# Nanobody variants against plasmid stabilization system protein ParE

Target, ParE from Bacillota: MSNSYKIVYYPVATEDIIGILDYISIDDPPVAYKLIDKINVSISSLALFLYKGTIPRDFYLNSKGYRMLIIDSYIVFYLVNDSSRIIEIMRVVSSRQNYKTFL

Starting nanobody, numbered sequentially along the chain: QVQLVESGGGLVQPGGSLRLSCAASGFTFSDYSMTWVRQAPGKGPEWIATISGYLNTYYDDSTKGRFTISRDNAKNTLYLQMTSLKPEDTALYYCAKLPQPFGRSGFVGKGYRGPGTQVTVSS

In silico complex, binder last:
Amino acid sequence: MSNSYKIVYYPVATEDIIGILDYISIDDPPVAYKLIDKINVSISSLALFLYKGTIPRDFYLNSKGYRMLIIDSYIVFYLVNDSSRIIEIMRVVSSRQNYKTFL
Amino acid sequence: QVQLVESGGGLVQPGGSLRLSCAASGFTFSDYSMTWVRQAPGKGPEWIATISGYLNTYYDDSTKGRFTISRDNAKNTLYLQMTSLKPEDTALYYCAKLPQPFGRSGFVGKGYRGPGTQVTVSS
């Protein structure tokens, strides 16, 4: 099958990733490069493994269909849109944040 | 047109080794993460390993230590070195090109996979 799901980054998710990398790059650019590489690989693999992310235990997030892809100390929140064959990357946040206030 | 063609599969005894190859064409190979996936009859697809365009490698725990992913960007070829093979490794093995990484084109295209090469581990 040559066709798989497309990955779409919402603008705020792009800003999340850039902010994380900018913060790390101040003190440790090699760590930032390794992190972006790992984030890219993990998110891109969703095109083959749509439901690799775990289901949040929070009822509100679950009811909206969110899934969580855990990458080190970061969480990628995404939605699978089966009708359009798109995976929507909604946010990338630290696992230590109260991310409900961002969603 | 993206093409991925796997080779190197076959029959092998338990404990044996095989090296799989995936010849790629139709895209700038060095720009993309490449992945090995296997699928046994009656089972869902199973991720094995991924190697990024920056040559970082990522492995599933079940084959970590026995399987090694690598790439030769000059030859547009992806490899999987398999050792200590077990009957449970019997599957169709295929390579896949993952979608464009973040920061290259914004809106990412789609991945592609090859037709696969059969690996059978049996006495």
């Amino acid at each position: 099958m040559s066709n798989s799901y497309k990955i779409v980054y919402y603008p705020v998710a792009t800003e999340d990733i850039i902010g994380i990398l900018d913060y790390i790059s101040i003190d440790d650019p090699p760590v930032a490069y390794k992190l972006i590489d790992k984030i890219n690989v993990s998110i891109s693999s969703l095109a083959l493994f749509l439901y690799k992310g775990t289901i949040p235990r929070d009822f509100y997030l679950n009811s909206k269909g969110y899934r969580m892809l855990i990458i080190d100390s970061y969480i990628v929140f995404y939605l699978v849109n089966d009708s359009s064959r798109i995976i929507e990357i909604m946010r990338v946040v630290s696992s230590r944040q109260n991310y409900k206030t961002f969603l | 047109q993206v093409q991925l063609v796997e080779s190197g599969g076959g029959l092998v005894q338990p404990g044996g080794s095989l090296r799989l190859s995936c010849a790629a064409s139709g895209f700038t190979f060095s720009d993309y993460s490449m992945t090995w996936v296997r699928q046994a009859p009656g089972k869902g697809p199973e991720w094995i390993a991924t190697i990024s365009g920056y040559l970082n490698t990522y492995y599933d725990d079940s084959t970590k230590g026995r399987f090694t992913i690598s790439r030769d960007n000059a030859k547009n070829t992806l490899y999987l070195q398999m050792t200590s093979l077990k009957p449970e490794d019997t599957a169709l093995y295929y390579c896949a090109k993952l979608p464009q990484p973040f920061g290259r084109s914004g809106f990412v295209g789609k991945g592609y996979r090859g037709p696969g090469t059969q690996v059978t581990v049996s006495s």

All structures and binding changes described here come from computational prediction, not measurement.

## Trial 1: glycine 111 to alanine

This CDR3 replacement is predicted to enhance affinity, and the variant becomes the reference. Ala111 keeps the backbone hydrogen bond to target Ser4, adds one to Ser2 and packs against Leu48. That apparently outweighs binder Phe102 losing contact with target Ile36 and Asn40.

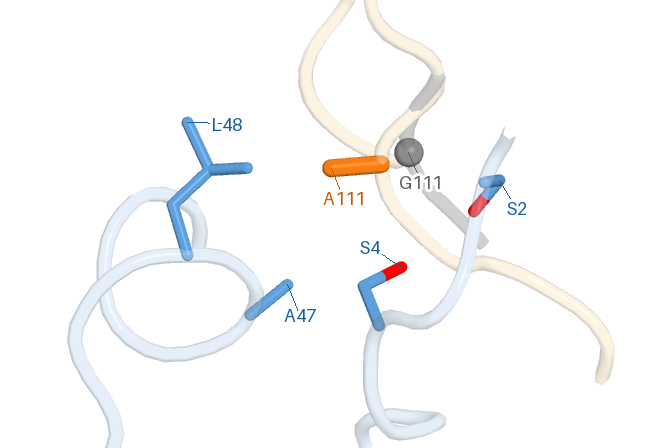
Glycine 111 (gray) to alanine (orange), with target Ser2, Ser4, Ala47 and Leu48 (blue). Only one of the repeated predictions is pictured each time, with dashes for its possible hydrogen bonds; the text follows the consensus of the predictions, so the two can differ.

## Trial 2: tyrosine 58 to aspartate, alanine 96 to phenylalanine

The predicted effect is a far looser hold. In CDR2, Tyr58 hydrogen-bonds to target Asp37 and lies against Lys38 and Val41; in CDR3, Ala96 meets target Leu48. The variant cannot be placed reliably, so charge repulsion and crowding are only possibilities.

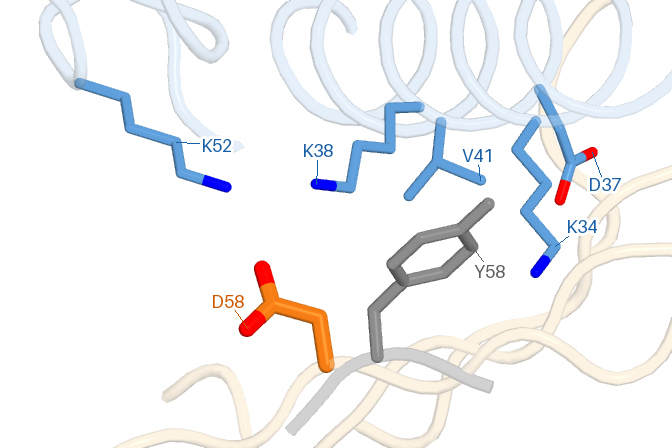
Tyrosine 58 to aspartate, with target Asp37, Lys38 and Val41.

## Trial 3: tyrosine 58 to proline

Introducing proline greatly decreases modelled affinity. Pro58 makes no stable contact and binder Asn56 releases target Asp37. Binder Leu55 and Tyr59 reach that aspartate instead, but seem poor substitutes for the lost ring and hydroxyl.

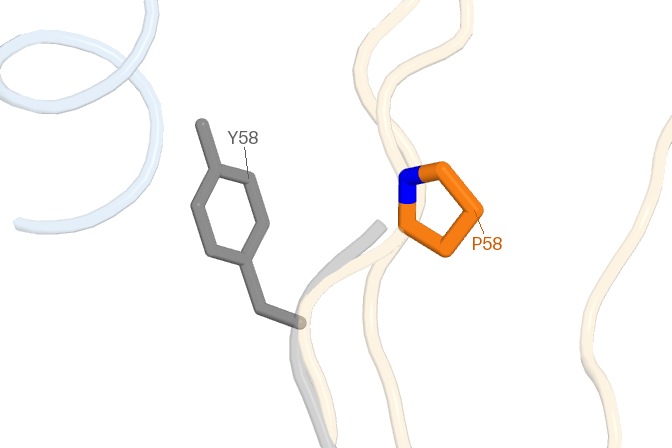
Tyrosine 58 to proline, with the old binder overlaid on the new pose.

## Trial 4: serine 52 to asparagine

This CDR2 variant is predicted to be strongly affinity-lowering. Ser52 hydrogen-bonds to target Asp37, and a longer amide may not fit where the hydroxyl does, though the new pose is too uncertain to tell.

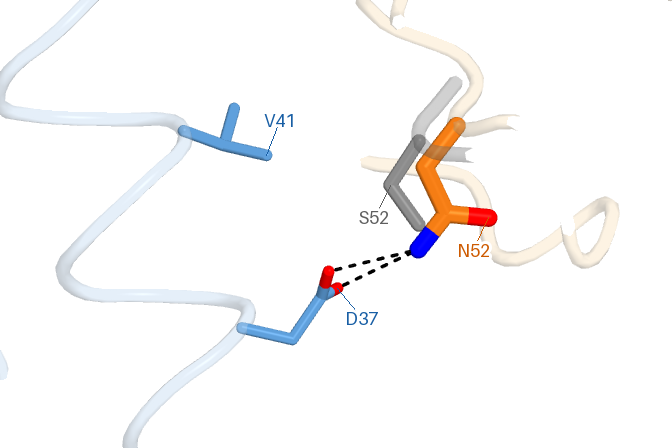
Serine 52 to asparagine, with target Asp37 and Val41.

## Trial 5: proline 101 to phenylalanine, arginine 104 to asparagine, alanine 111 to asparagine

With these CDR3 replacements, the computed hold is much looser. Pro101 rests on target Asn40, whereas Phe101 reaches target Tyr9, Ile17 and Ile36. Asn111 adds a side-chain hydrogen bond to target Ser4, and position 104 stays unengaged. The cost may lie elsewhere: binder Val37 leaves target Phe49, and binder Leu98 leaves target Ser45 and Leu48.

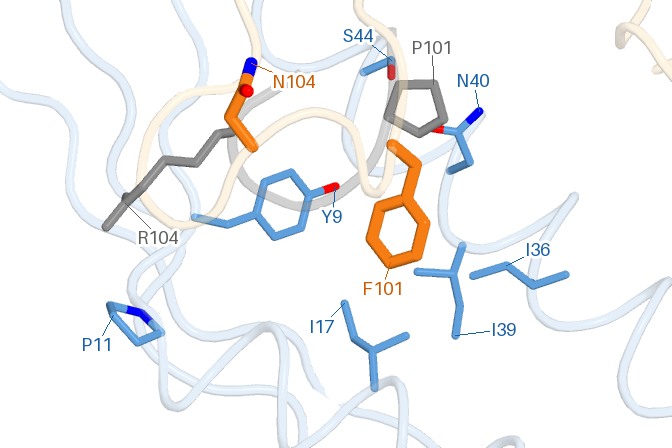
Proline 101 to phenylalanine and arginine 104 to asparagine, with target Tyr9, Ile17, Ile36 and Asn40.

## Trial 6: serine 33 to threonine, serine 52 to valine, phenylalanine 102 to isoleucine

Introducing these together sharply decreases expected affinity. Ser33 in CDR1 only grazes target Val41, while Phe102 packs against target Thr14, Ile17 and Ile18. Valine cannot reproduce Ser52's hydrogen bond, a plausible cause, but there is no dependable pose to inspect.

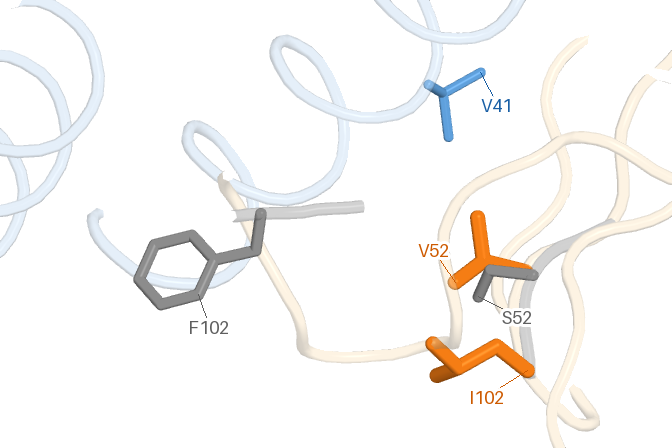
Phenylalanine 102 to isoleucine and serine 52 to valine, with target Val41 and the old binder overlaid on the new pose.

## Trial 7: phenylalanine 102 to glycine, phenylalanine 107 to serine

This CDR3 pair is predicted to enhance affinity and is carried forward. Phe102's packing goes, as does Phe107's against target Val8. Gly102 merely brushes target Tyr9, and Ser107 skims the target strand from Lys6 to Val8. These lighter contacts do not explain the gain.

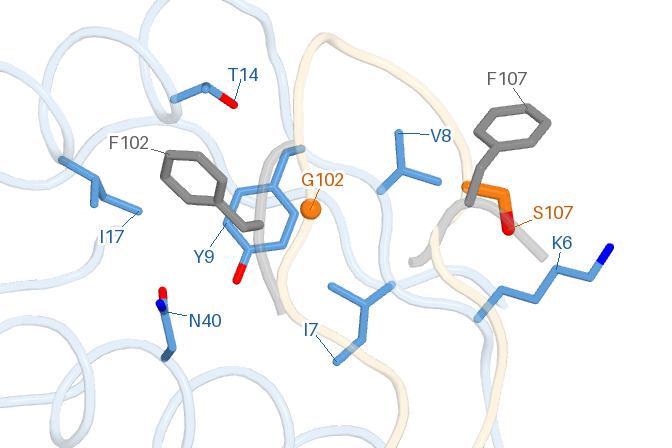
Phenylalanine 102 to glycine and phenylalanine 107 to serine, with target Val8, Tyr9, Thr14 and Ile17.

## Trial 8: leucine 98 to glutamate, glycine 106 to lysine

The modelled hold becomes far looser, with no trustworthy pose. In CDR3, Leu98 covers target Ser44, Ser45 and Leu48, and Gly106 pairs backbone to backbone with target Tyr9. Burying a charge or disturbing that pairing could be responsible.

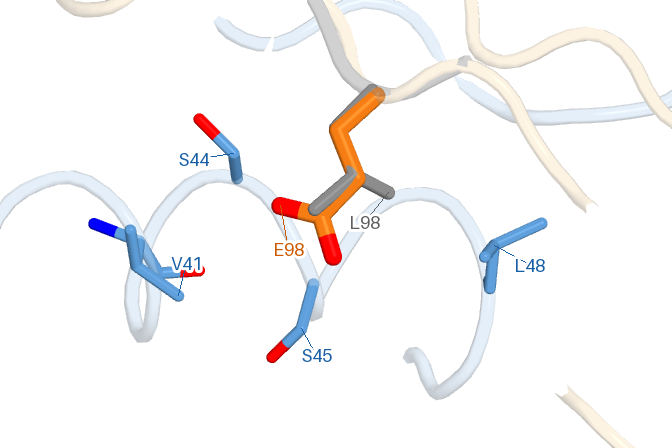
Leucine 98 to glutamate, with target Ser44, Ser45 and Leu48.

## Trial 9: glycine 102 to alanine

Introducing alanine leaves predicted affinity about unchanged, so the reference stands. The methyl turns a glancing contact with target Tyr9 into packing, and binder Lys110 meets target Lys6, apparently to little benefit.

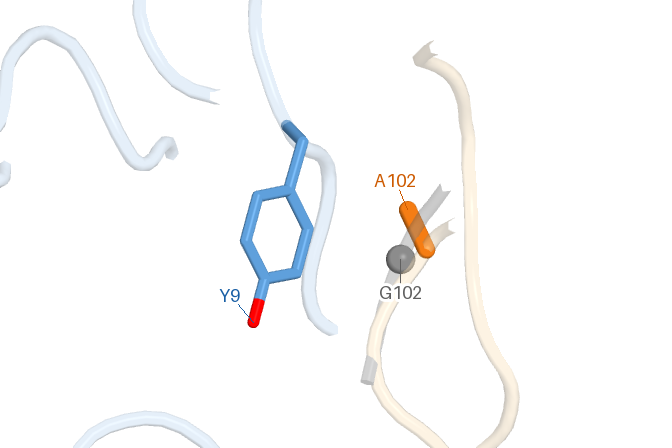
Glycine 102 to alanine, with target Tyr9.

## Trial 10: threonine 35 to aspartate, glycine 106 to methionine, alanine 111 to leucine

This variant is computed to be strongly affinity-lowering. Position 35 in CDR1 loses its light touch on target Leu48, and Met106 loses the backbone bond to target Tyr9. Leu111 packs against target Ala47 and Leu48, but binder Val37, Ala96 and Leu98 all shed contacts nearby, perhaps displaced by its bulk.

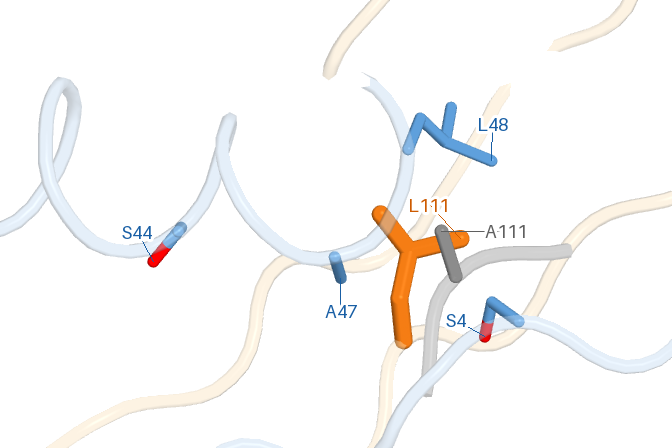
Alanine 111 to leucine, with target Ser4, Ala47 and Leu48.

## Trial 11: serine 105 to threonine

The expected hold is neither appreciably tighter nor looser, and the reference stays. This CDR3 position lets go of target Pro11, suggesting a dispensable contact. Elsewhere, binder Lys110 gains target Lys6 while binder Ala96 loses target Leu48.

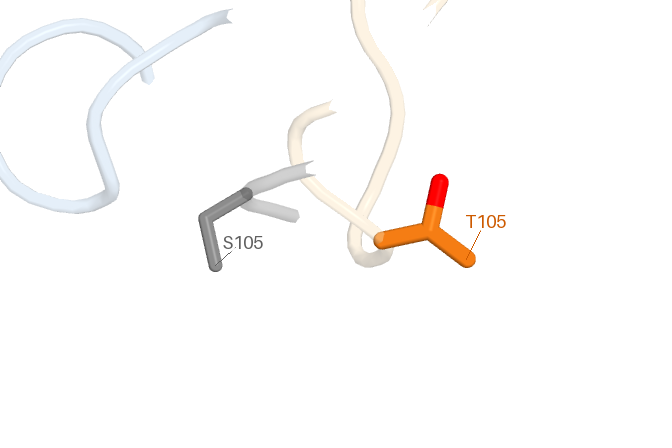
Serine 105 to threonine, with the old binder overlaid on the new pose.

## Trial 12: serine 52 to lysine, serine 105 to isoleucine, glycine 109 to isoleucine

Introducing these larger residues greatly decreases predicted affinity. They may disrupt Ser52's bond to target Asp37 or the backbone pairing of CDR3 Gly109 with target Ile7, but the pose is unresolved.

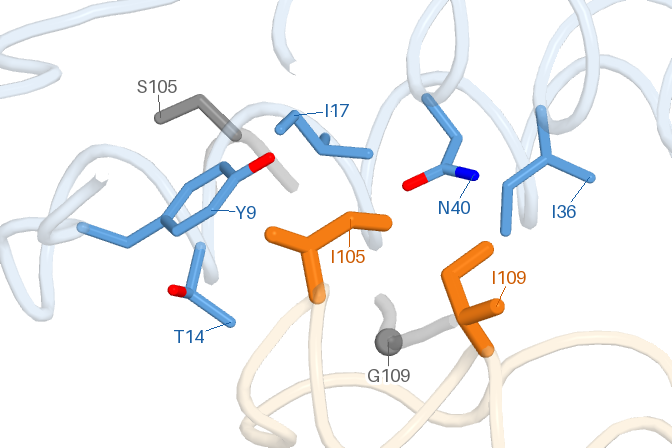
Serine 105 and glycine 109 to isoleucine, with target Tyr9, Ile17 and Asn40 and the old binder overlaid on the new pose.

## Trial 13: asparagine 56 to tyrosine, glycine 102 to alanine, valine 108 to glutamate

This variant is modelled as affinity-enhancing and becomes the reference. In CDR2, Tyr56 gives up a hydrogen bond to target Asp37 but packs across both Lys34 and Asp37. Ala102 meets target Tyr9 and Thr14, and binder Lys110 meets target Lys6. In CDR3, Glu108 loses valine's packing and backbone bond along the target strand, and Gly106 also unpairs.

Since Ala102 alone is neutral, the gain probably involves the other replacements. A ring lying along a lysine's aliphatic stem is favorable chemistry, but no variant isolates it.

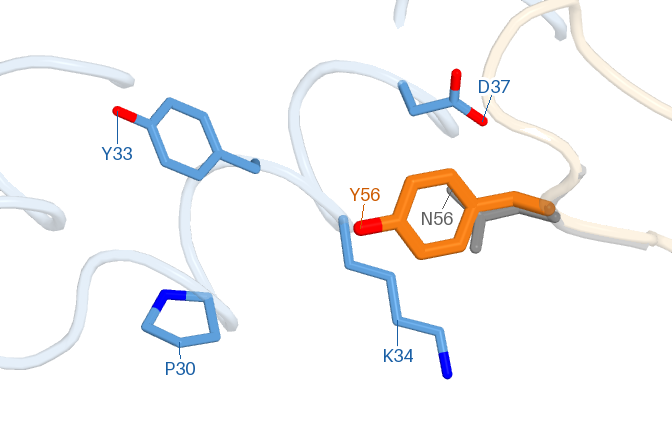
Asparagine 56 to tyrosine, with target Pro30, Tyr33, Lys34 and Asp37.

## Trial 14: glutamate 108 to arginine, alanine 111 to phenylalanine

The predicted result is a much looser hold. Arg108 loses glutamate's faint strand contacts, and Phe111 touches target Ser4 and Leu48 without the backbone hydrogen bond. Binder Val37 shifts from target Phe49 to Leu48, and binder Leu98 loses target Ser45 and Leu48, again suggesting crowding.

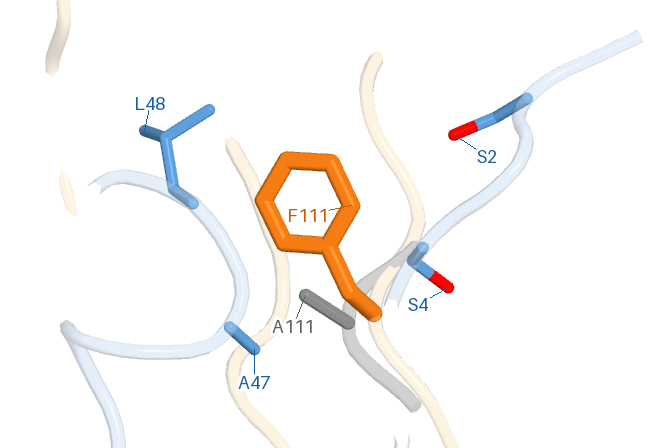
Alanine 111 to phenylalanine, with target Ser4, Ala47 and Leu48.

## Trial 15: tyrosine 56 to aspartate, alanine 102 to leucine, glutamate 108 to isoleucine

Introducing this set sharply decreases computed affinity. Leu102 reaches target Ile17 and Asn40, and Ile108 packs against target Lys6 and Val8. Asp56 forms a salt bridge with target Lys34 but sits close to target Asp37, so repulsion and the missing ring may outweigh those gains.

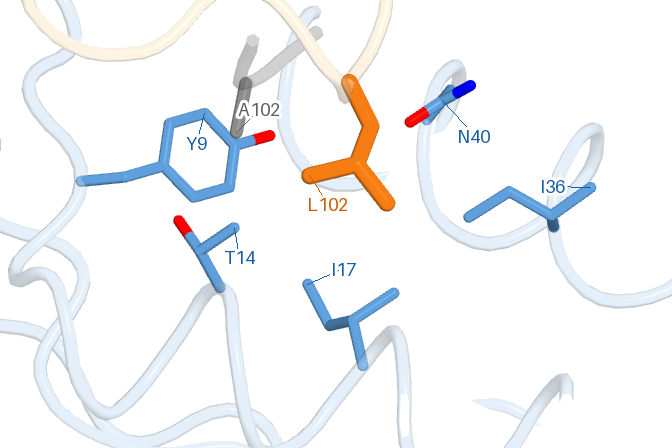
Alanine 102 to leucine, with target Tyr9, Ile17 and Asn40.

## Trial 16: serine 33 to leucine, tyrosine 56 to lysine, tyrosine 58 to asparagine

This variant is predicted to lower affinity greatly. Both rings covering the target helix from Lys34 to Val41 disappear, and the lightly engaged Ser33 gives way to a bulkier residue. Losing the rings seems the likelier cause, although no reliable pose emerges.

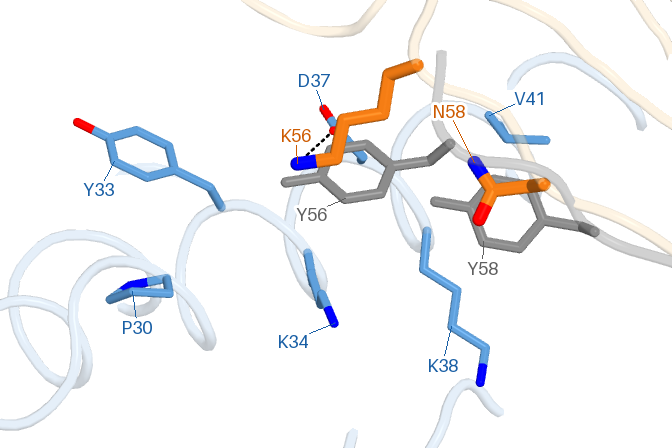
Tyrosine 56 to lysine and tyrosine 58 to asparagine, with target Lys34, Asp37, Lys38 and Val41.

## Trial 17: tyrosine 56 to arginine, alanine 102 to tyrosine, alanine 111 to methionine

The modelled hold is far looser, and the binder's placement is uncertain. Arginine could repel target Lys34, where tyrosine packs, while larger residues may not fit where the alanines meet target Tyr9 and Leu48.

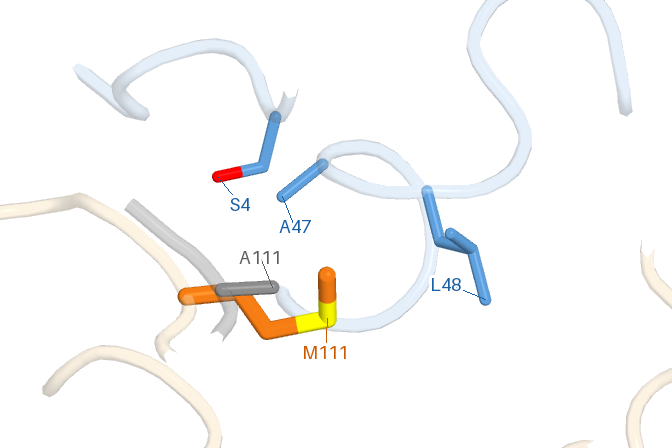
Alanine 111 to methionine, with target Ser4, Ala47 and Leu48.

## Trial 18: tyrosine 58 to leucine, lysine 110 to asparagine, alanine 111 to asparagine

Introducing these replacements greatly decreases expected affinity. Leucine cannot supply Tyr58's hydrogen bonds to target Asp37 and the Lys38 backbone. The asparagines may also disturb CDR3 packing against target Ser4, Lys6 and Leu48, but no convincing pose confirms this.

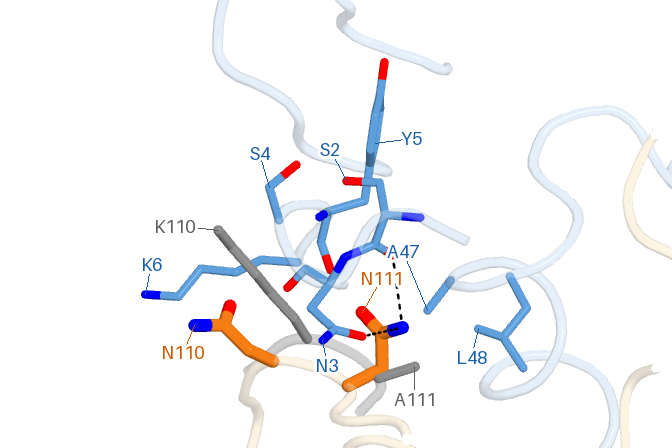
Lysine 110 and alanine 111 to asparagine, with target Ser4, Lys6 and Leu48.

## Trial 19: tyrosine 58 to methionine, proline 101 to arginine, glycine 109 to serine

This variant is computed to be strongly affinity-lowering. Methionine lacks Tyr58's ring and hydroxyl. Replacing Pro101, against target Asn40, and Gly109, skimming target Tyr5 to Ile7, could also reshape CDR3. Without a settled pose, the cause remains open.

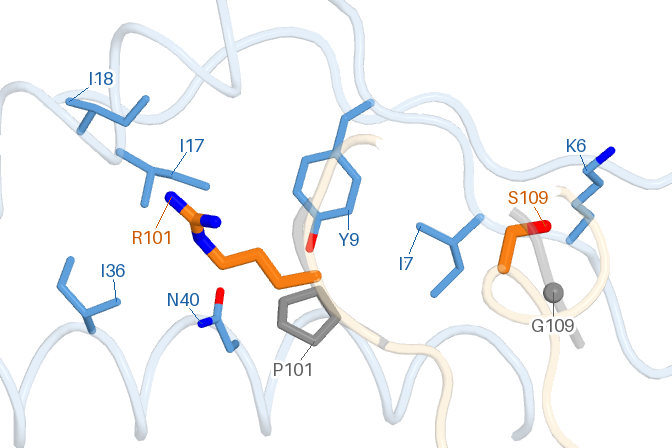
Proline 101 to arginine and glycine 109 to serine, with target Lys6, Ile7, Tyr9 and Asn40.

## The final design: Tyr56, Ala102, Ser107, Glu108 and Ala111

The best design is the trial 13 variant, predicted to bind far better than the start through a confidently modelled interface.

Final sequence: QVQLVESGGGLVQPGGSLRLSCAASGFTFSDYSMTWVRQAPGKGPEWIATISGYLYTYYDDSTKGRFTISRDNAKNTLYLQMTSLKPEDTALYYCAKLPQPAGRSGSEGKAYRGPGTQVTVSS

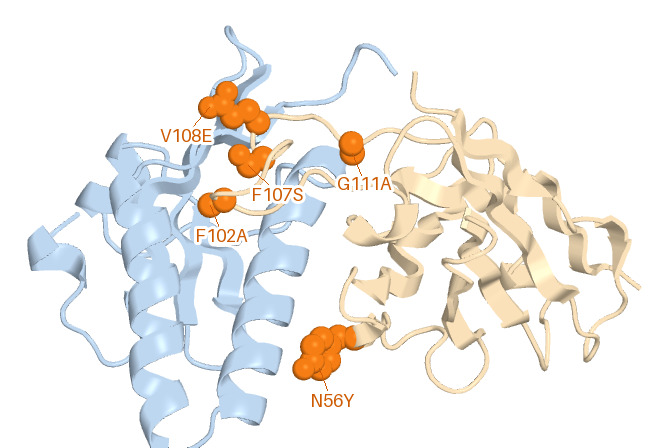
The final complex, with the target pale blue, the binder pale orange and side chains that differ from the start as orange spheres.

## What ParE wants from a binder

Around target Asp37, the predictions favor neutral hydrogen-bond donors and aromatic packing: a small hydroxyl at binder Ser52, tyrosine at 58 and probably at 56, with binder Thr50 against target Val41. Around target Leu48 and Phe49, they favor a close nonpolar fit from framework Val37, Pro45 and Trp47 and from CDR3 Ala96, Leu98, Pro99 and Ala111.

At binder position 111, a methyl appears sufficient: every larger residue tried fares much worse, although always alongside other replacements. Positions 102 and 107 need no aromatic ring, and extra CDR3 contacts alone do not ensure better predicted binding. The predictions argue against replacing binder Ser52 or Tyr58 and, more tentatively, against negative charge beside target Asp37, charge at binder position 98, or bulk that pushes the binder off target Leu48 and Phe49.